# Side-chain replacements in a minibinder for 3-oxoacyl-ACP synthase

The target is 3-oxoacyl-ACP synthase from Reichenbachiella.

Target sequence: MSQQVCHIKWNADGLIVDGQQADLLPHEGGLKELLAAYYKSLGLNYPKFHKMDNLSKLGVLGVAMLSAQYDLSAYADDAIAMHFQNASASLDTDWVHQQNINEGKAASPANFVYTLPNIVLGEIAIRNKWYGENLFVVADSFDLERWMKTNQVLFDQNKAEAVLGGWVEVLEEKFELELYFVVKQ

Starting minibinder: NPNERPAVNVEIRAEDGIRYFFPFPVEPDQEPTQERVEARAREIRAFLEVKGVRIRSVEAGLISIER

Predicted starting complex, target first:
């Protein structure tokens, strides 16, 4: 049986960290500018961030916020599994790719990399130097009980000591992030 | 490209429309082989079957992740 240790909920209407409301940062412009403001505010030193798609940016920022609340570096580099989900997969990035094709442009190799939804997990793993199990699930909605049951299989098979994940969604100018950190009992 | 590392990505489509994406962790001194890709796919299928997931299809391939 696992124990929830940290929880973050973030969207345009609010930011809640472990049940406490935090102020939203002001920004000018759209989602790209909002994500850049949080990158700066969190003091991330990850220049590749600016080349990533919005879904990957959102995931990296969410994990950074969680890391500010709970010391993830206390775990061995393969002890934290990642289990993220959304409904849109990489559709936000796929839209840019499709527009280029419709206009007769050659596909961008960099943008094509981000047409897989689990690339966000790769970015997080690279930044944190993690080697644990990870998976991305594309489903219509997030069900915490189902998410926890999948995590329990990872714990029962000794593939993780903790799981970091939840819901990470971007489509057009809308975003939703809900992250949990749960530990094996 | 010295700034990139190959990884195996396994996509599984369930009968209920849910899609699962698993990377294949590549040890620093190992290259993925077809045998290892297939073994990873079998491991993931077994994992999902323990969860009661009915699998429609499995697709595996290589992706590049920038370091």
């Amino acid at each position: 049986m696992s124990q929830q240790v940290c929880h973050i909920k973030w969207n345009a209407d609010g930011l809640i960290v472990d049940g406490q409301q935090a102020d939203l940062l002001p920004h000018e412009g759209g989602l790209k500018e909002l994500l850049a403001a949080y990158y700066k505010s969190l003091g991330l030193n990850y220049p590749k961030f600016h080349k990533m798609d919005n879904l990957s940016k959102l995931g990296v920022l969410g994990v950074a916020m969680l890391s500010a609340q709970y010391d993830l570096s206390a775990y061995a580099d393969d002890a934290i599994a990642m289990h993220f989900q959304n409904a849109s997969a990489s559709l936000d990035t796929d839209w840019v790719h499709q527009q280029n094709i419709n206009e007769g442009k050659a596909a961008s190799p960099a943008n094509f990399v981000y047409t897989l939804p689990n690339i966000v997990l790769g970015e997080i793993a690279i930044r944190n130097k993690w080697y644990g199990e990870n998976l991305f699930v594309v489903a219509d909605s997030f069900d915490l009980e189902r998410w926890m049951k999948t995590n329990q299989v990872l714990f029962d098979q000794n593939k993780a000591e903790a799981v970091l994940g939840g819901w990470v969604e971007v489509l057009e100018e809308k975003f939703e992030l809900e992250l949990y950190f749960v530990v094996k009992q | 490209n010295p700034n990139e590392r190959p990884a195996v990505n396994v996509e599984i489509r369930a009968e209920d429309g849910i899609r699962y994406f698993f990377p294949f962790p590549v040890e620093p001194d190992q290259e993925p082989t077809q045998e290892r890709v297939e073994a990873r796919a079998r491991e993931i299928r077994a994992f999902l079957e323990v969860k009661g997931v009915r699998i429609r299809s499995v697709e595996a391939g290589l992706i590049s992740i920038e370091r």

All structures and outcomes here are computed predictions, and none has been confirmed by experiment.

## Trial 1: E43D

E43D shortens Glu43, a residue of the binder's helix with no consistent target contact. The variant scores below the starting design, which remains the running best. It cannot be placed reliably on the target, and contacts do not explain why. Aspartate's lower helix propensity may contribute.

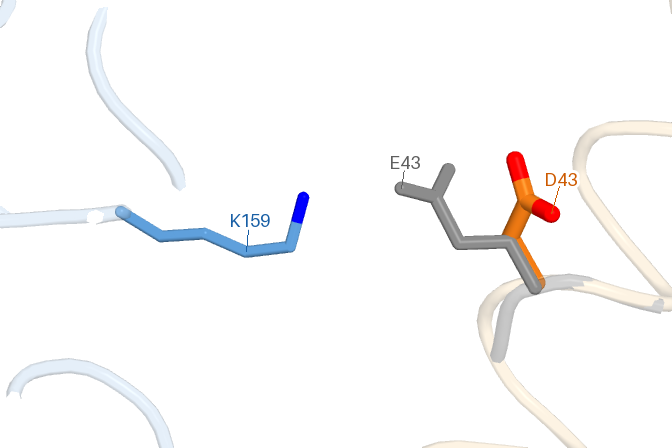
E43D overlaid on the earlier pose near target Lys159, with the old side chain gray, the new one orange and the target blue. In every panel, a dashed line is a polar contact in that particular model; a bond that most other predictions lack is treated as absent in the text.

## Trial 2: R19E

Arg19, in the binder's second strand, shares a backbone hydrogen bond with target Val138. R19E reverses its charge and is predicted to be damaging. The binding geometry becomes uncertain. Glutamate offers the same backbone groups, so the side chain itself probably matters.

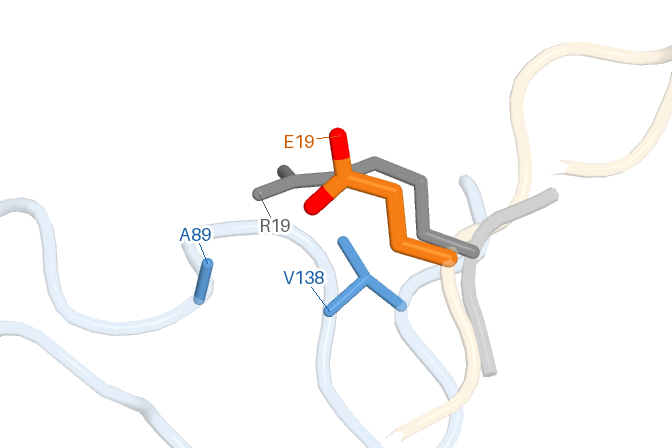
R19E overlaid on the earlier pose, beside target Ala89 and Val138.

## Trial 3: F21L/F47N

F21L/F47N removes two aromatic rings. Phe21, in the second strand, touches target Pro117, Asn118, Phe136 and Val138 and pairs with the Phe136 backbone. Helical Phe47 rests against target Thr150, Val153 and Leu154.

The calculation disfavors the pair and yields no dependable arrangement. Lost hydrophobic surface is a plausible cause, though the cost cannot be assigned to either replacement.

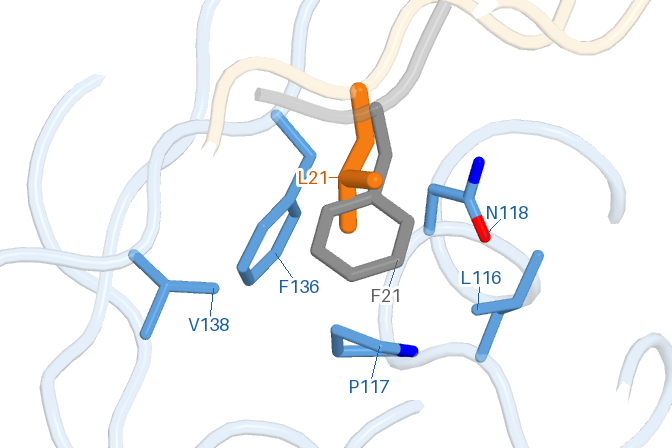
F21L with target Leu116, Pro117, Asn118, Phe136 and Val138.

## Trial 4: R19V/R40K

R19V/R40K replaces the strand arginine paired with target Val138 and the helix arginine that forms a salt bridge with target Glu133. Predicted binding is weaker than for the running best, and the binder's position is unresolved. Valine suits strands and lysine keeps the charge, so arginine's reach or guanidinium group may matter at one or both sites.

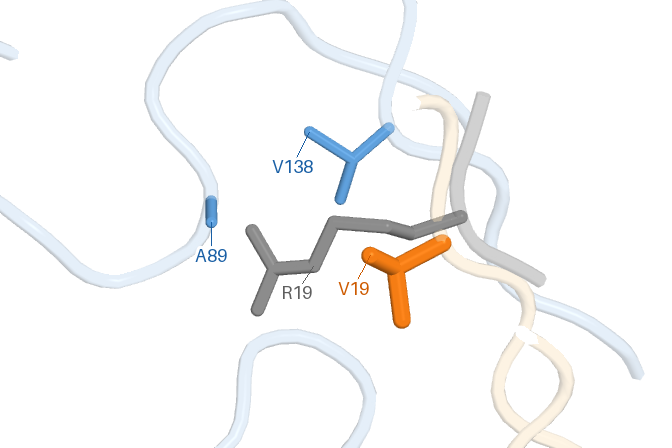
R19V superimposed on the earlier pose, with target Ala89 and Val138.

## Trial 5: F47I

F47I changes only the helix residue facing target Thr150, Val153 and Leu154. The modelled interface deteriorates, leaving the starting design as the running best. No trustworthy contacts emerge. Hydrophobicity alone seems insufficient: beta-branched isoleucine is shorter than phenylalanine and may cover this patch poorly.

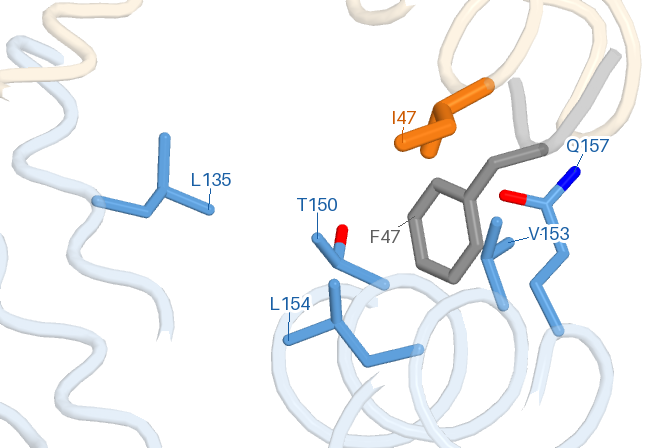
F47I among target Leu135, Thr150, Val153, Leu154 and Gln157.

## Trial 6: P23L/I65A

P23L/I65A alters Pro23, which lies in the second strand against target Asn134, and Ile65, which meets target Ile126 from the third strand. The variant scores far above the starting design and becomes the running best.

The Leu23 backbone now hydrogen-bonds to Asn134. Ala65 only grazes Ile126, and binder Arg40 loses its salt bridge with target Glu133. Proline lacks an amide hydrogen, so supplying one at a pairing strand's edge is a likely benefit, although neither replacement is tested alone.

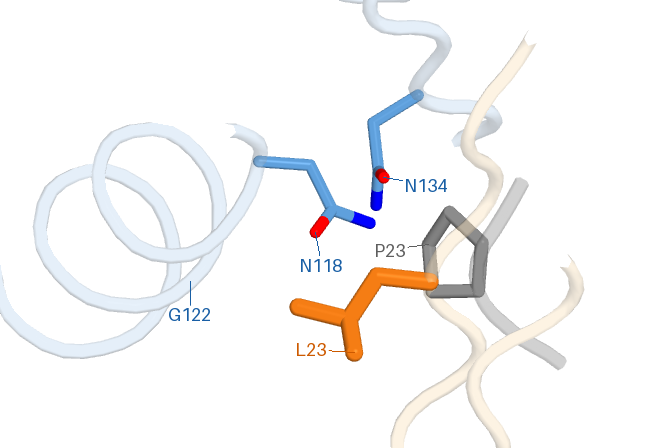
P23L with target Asn118, Gly122 and Asn134.

## Trial 7: Y20W/F47E

Y20W/F47E enlarges the second-strand ring lying over target Leu135 and Val137, and puts an acid at the helix position touching target Val153 and Leu154. Predicted binding is much weaker, and both replacements are dropped. The complex is too uncertain to show new contacts. Burying a carboxylate against nonpolar residues is probably costly, and tryptophan may also fit badly.

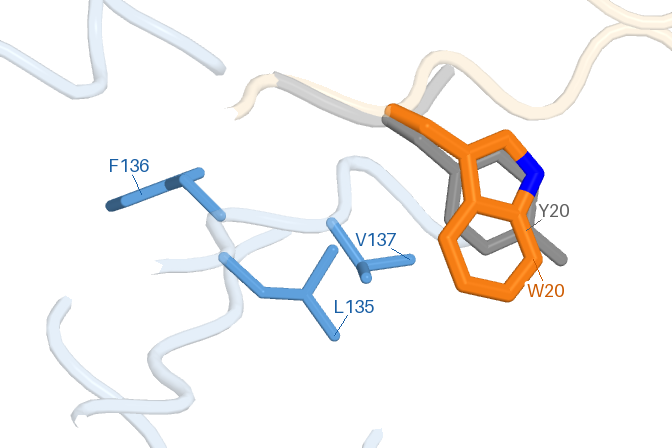
Y20W beside target Leu135, Phe136 and Val137.

## Trial 8: E27R

E27R reverses the charge of Glu27, a binder loop residue with no lasting hold on the target. The calculation strongly favors this replacement, and it joins the running best.

Arg27 forms salt bridges with target Asp77 and Asp78 and leans against target Tyr131. Elsewhere, binder Arg5 reaches target Ile126, binder Phe24 meets target Glu133, and binder Leu23 pairs backbone to backbone with target Asn134. Turning likely repulsion from the acidic loop into attraction appears to seat the neighboring strand more fully.

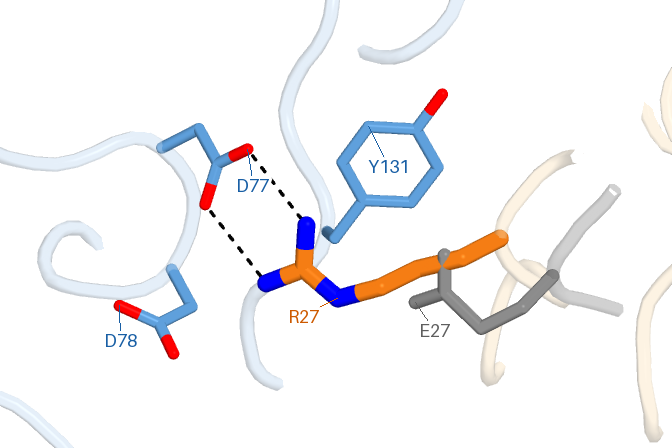
E27R with target Asp77, Asp78 and Tyr131.

## Trial 9: R5Q

Arg5, in the binder's first strand, hydrogen-bonds to the backbone of target Ala125 and touches target Ile126 and Tyr131. R5Q makes it shorter and neutral. The replacement is predicted to be advantageous and is carried forward.

Gln5 keeps only the Ile126 contact. Binder Glu66 gains a backbone hydrogen bond to target Lys48, while losing its salt bridge and packing there and its contact with Ile126. These contacts do not clearly explain the gain.

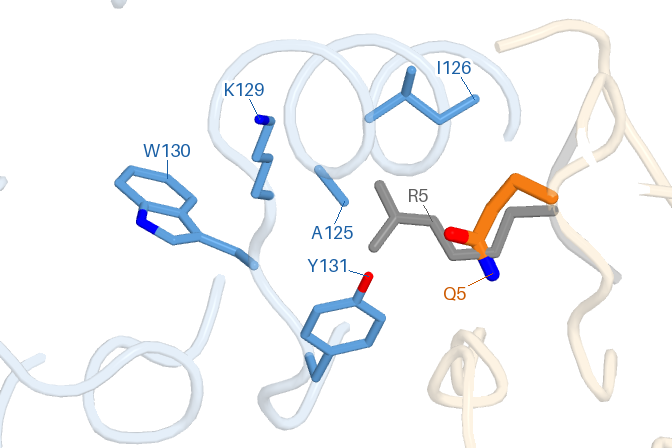
R5Q near target Ala125, Ile126, Lys129, Trp130 and Tyr131.

## Trial 10: P25L/A65I

P25L/A65I replaces the second-strand proline beside target Tyr131 and restores isoleucine where Ala65 only brushes target Ile126. The modelled interface improves, so both enter the running best.

Leu25 spreads across target Ala125, Ile126 and Tyr131, and Ile65 contacts target Ile119 and Ile126, although binder Leu23 loses touch with target Leu121. Fuller nonpolar coverage of this target helix probably helps, and either replacement could contribute.

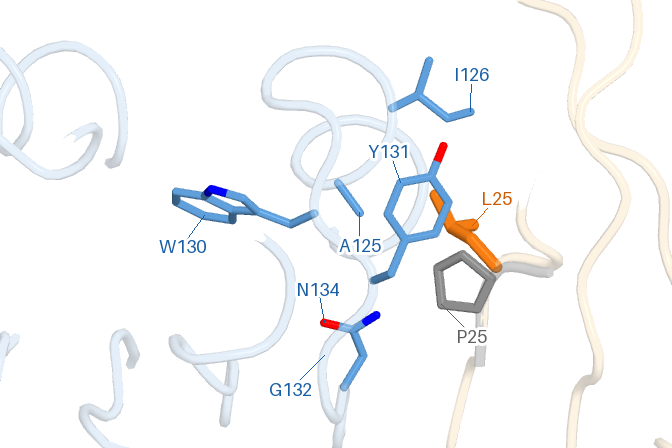
P25L with target Ala125, Ile126, Tyr131 and neighboring residues.

## Trial 11: N9Q

N9Q lengthens the first-strand amide that hydrogen-bonds to target Asn118. It is predicted to be tolerated, with no gain, and is not kept. Gln9 bonds to the same partner, suggesting that either length can reach it.

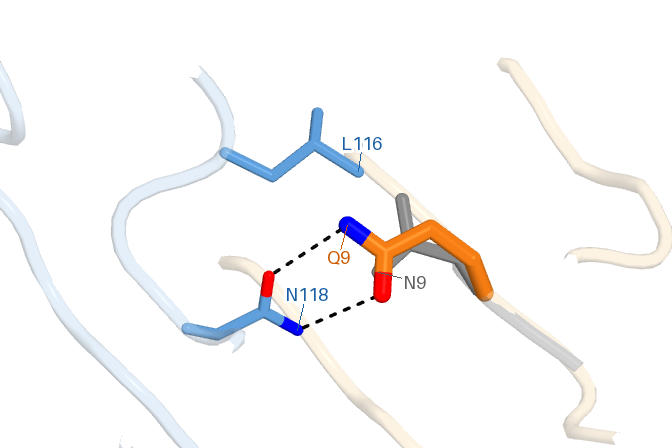
N9Q beside target Leu116 and Asn118.

## Trial 12: E66S

In the third strand, Glu66 bonds through its backbone to target Lys48 and forms a salt bridge with target Lys51. E66S removes its charge. Predicted binding is about the same, and the running best stands. Ser66 retains only the backbone bond, so the salt bridge seems to add little.

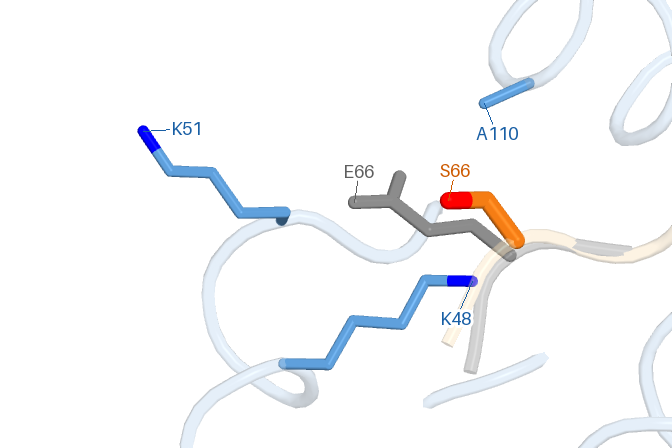
E66S with target Lys48, Lys51 and Ala110.

## Trial 13: K51L

K51L replaces the binder's own Lys51, a helix residue that touches and hydrogen-bonds to target Thr150. The variant scores about level with the running best and is set aside. Leu51 lies against target Thr150 and Val153, where added nonpolar contact may offset the lost bond.

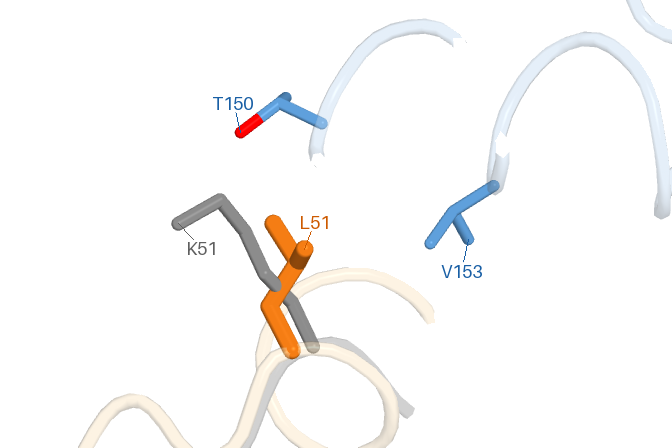
Binder replacement K51L facing target Thr150 and Val153.

## Trial 14: L23K/L25P

L23K/L25P changes two second-strand leucines: Leu23, whose backbone bonds to target Asn134, and Leu25, which covers target Ala125, Ile126 and Tyr131. The pair is predicted to be severely damaging and is discarded.

Lys23 keeps the backbone bonds and adds contacts with target Asn118, Ile119 and Gly122, while binder Ile65 also reaches Gly122. Pro25 retains only Tyr131. Added contacts need not help: lysine may bury an unpaired charge, while proline gives up packing and may distort the strand. Their effects cannot be separated here.

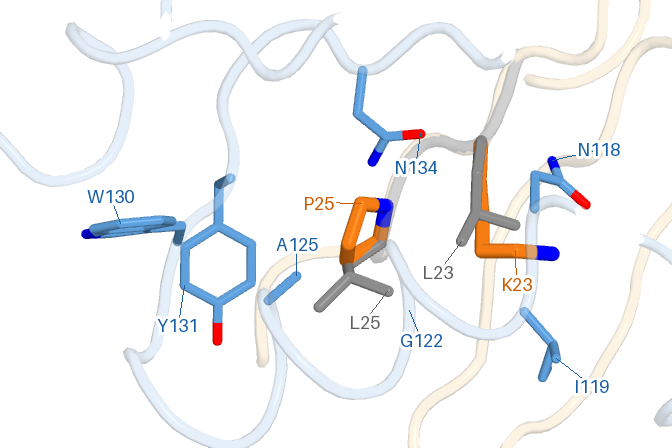
L23K/L25P among target Asn118, Ile119, Gly122, Ala125, Tyr131 and Asn134.

## Trial 15: Y20F

Y20F removes the hydroxyl from the second-strand ring over target Leu135 and Val137. The modelled interface is essentially unchanged, and Tyr20 stays. Phe20 touches the same residues, which suggests that the ring does the work.

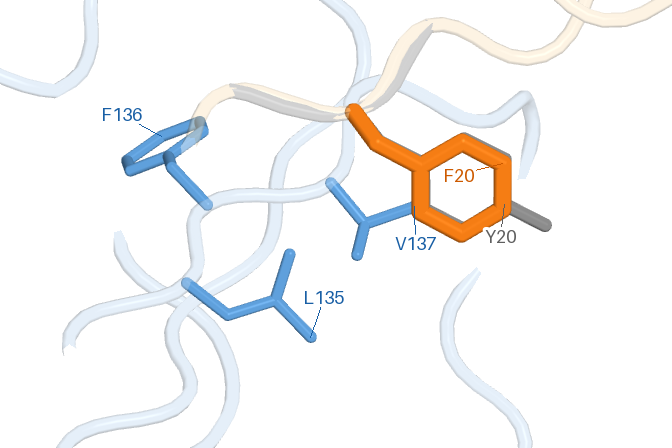
Y20F with target Leu135, Phe136 and Val137.

## Trial 16: F21H/S64Y

F21H/S64Y changes Phe21, which contacts target Pro117, Asn118 and Val138 and pairs with target Phe136, and third-strand Ser64, which skims target Val113. The calculation neither favors nor disfavors the pair, so the running best is retained.

His21 loses Val138 but keeps the other contacts, Tyr64 remains marginal, and binder Phe22 gains a backbone hydrogen bond to Asn118. Histidine's flat ring may stand in for phenylalanine, though compensation between the replacements is possible.

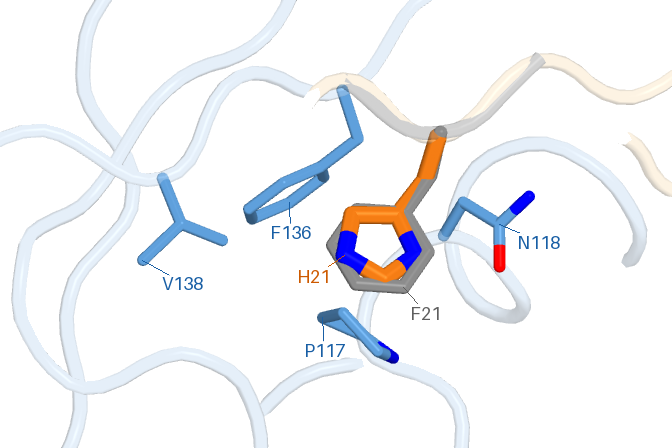
F21H with target Pro117, Asn118, Phe136 and Val138.

## The overall best design

The best design comes from trial 10 and scores far above the start, with a confidently predicted interface. It carries R5Q/P23L/P25L/E27R, position 65 having returned to isoleucine.

Final sequence: NPNEQPAVNVEIRAEDGIRYFFLFLVRPDQEPTQERVEARAREIRAFLEVKGVRIRSVEAGLISIER

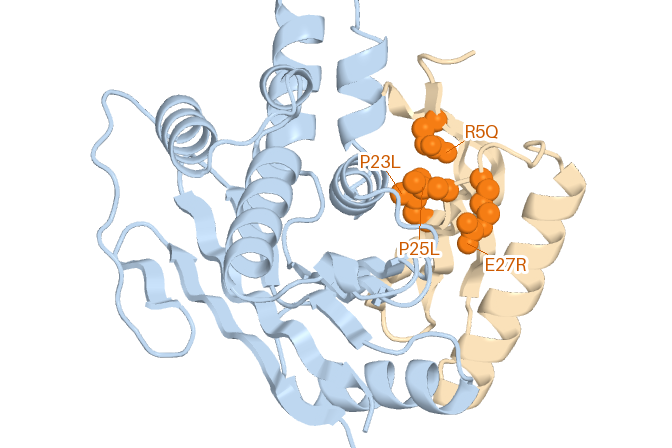
The final complex, with the target pale blue, the binder pale orange and side chains that differ from the start as orange spheres.

## What this target wants from a binder

The predictions favor a binder strand whose positions 19, 21 and 23 pair with the backbone of target Val138, Phe136 and Asn134. The best-scoring designs have leucine rather than proline at 23 and 25, with Leu25 and Ile65 covering the target helix around Ile126, though this evidence comes from paired replacements. The clearest single gain is arginine at 27, facing target Asp77 and Asp78. Glutamine is preferred over arginine at 5.

Aromatic rings suit binder positions 20, 21 and 47, with phenylalanine at 47 covering target Val153 and Leu154. The Tyr20 hydroxyl and Glu66 charge appear dispensable, and binder positions 9 and 51 accept glutamine and leucine, respectively.

The calculation disfavors glutamate at 19, aspartate at 43 and isoleucine at 47. Paired replacements also caution against polar residues at 47, lysine at 23 with proline at 25, and giving up Arg19 and Arg40 together.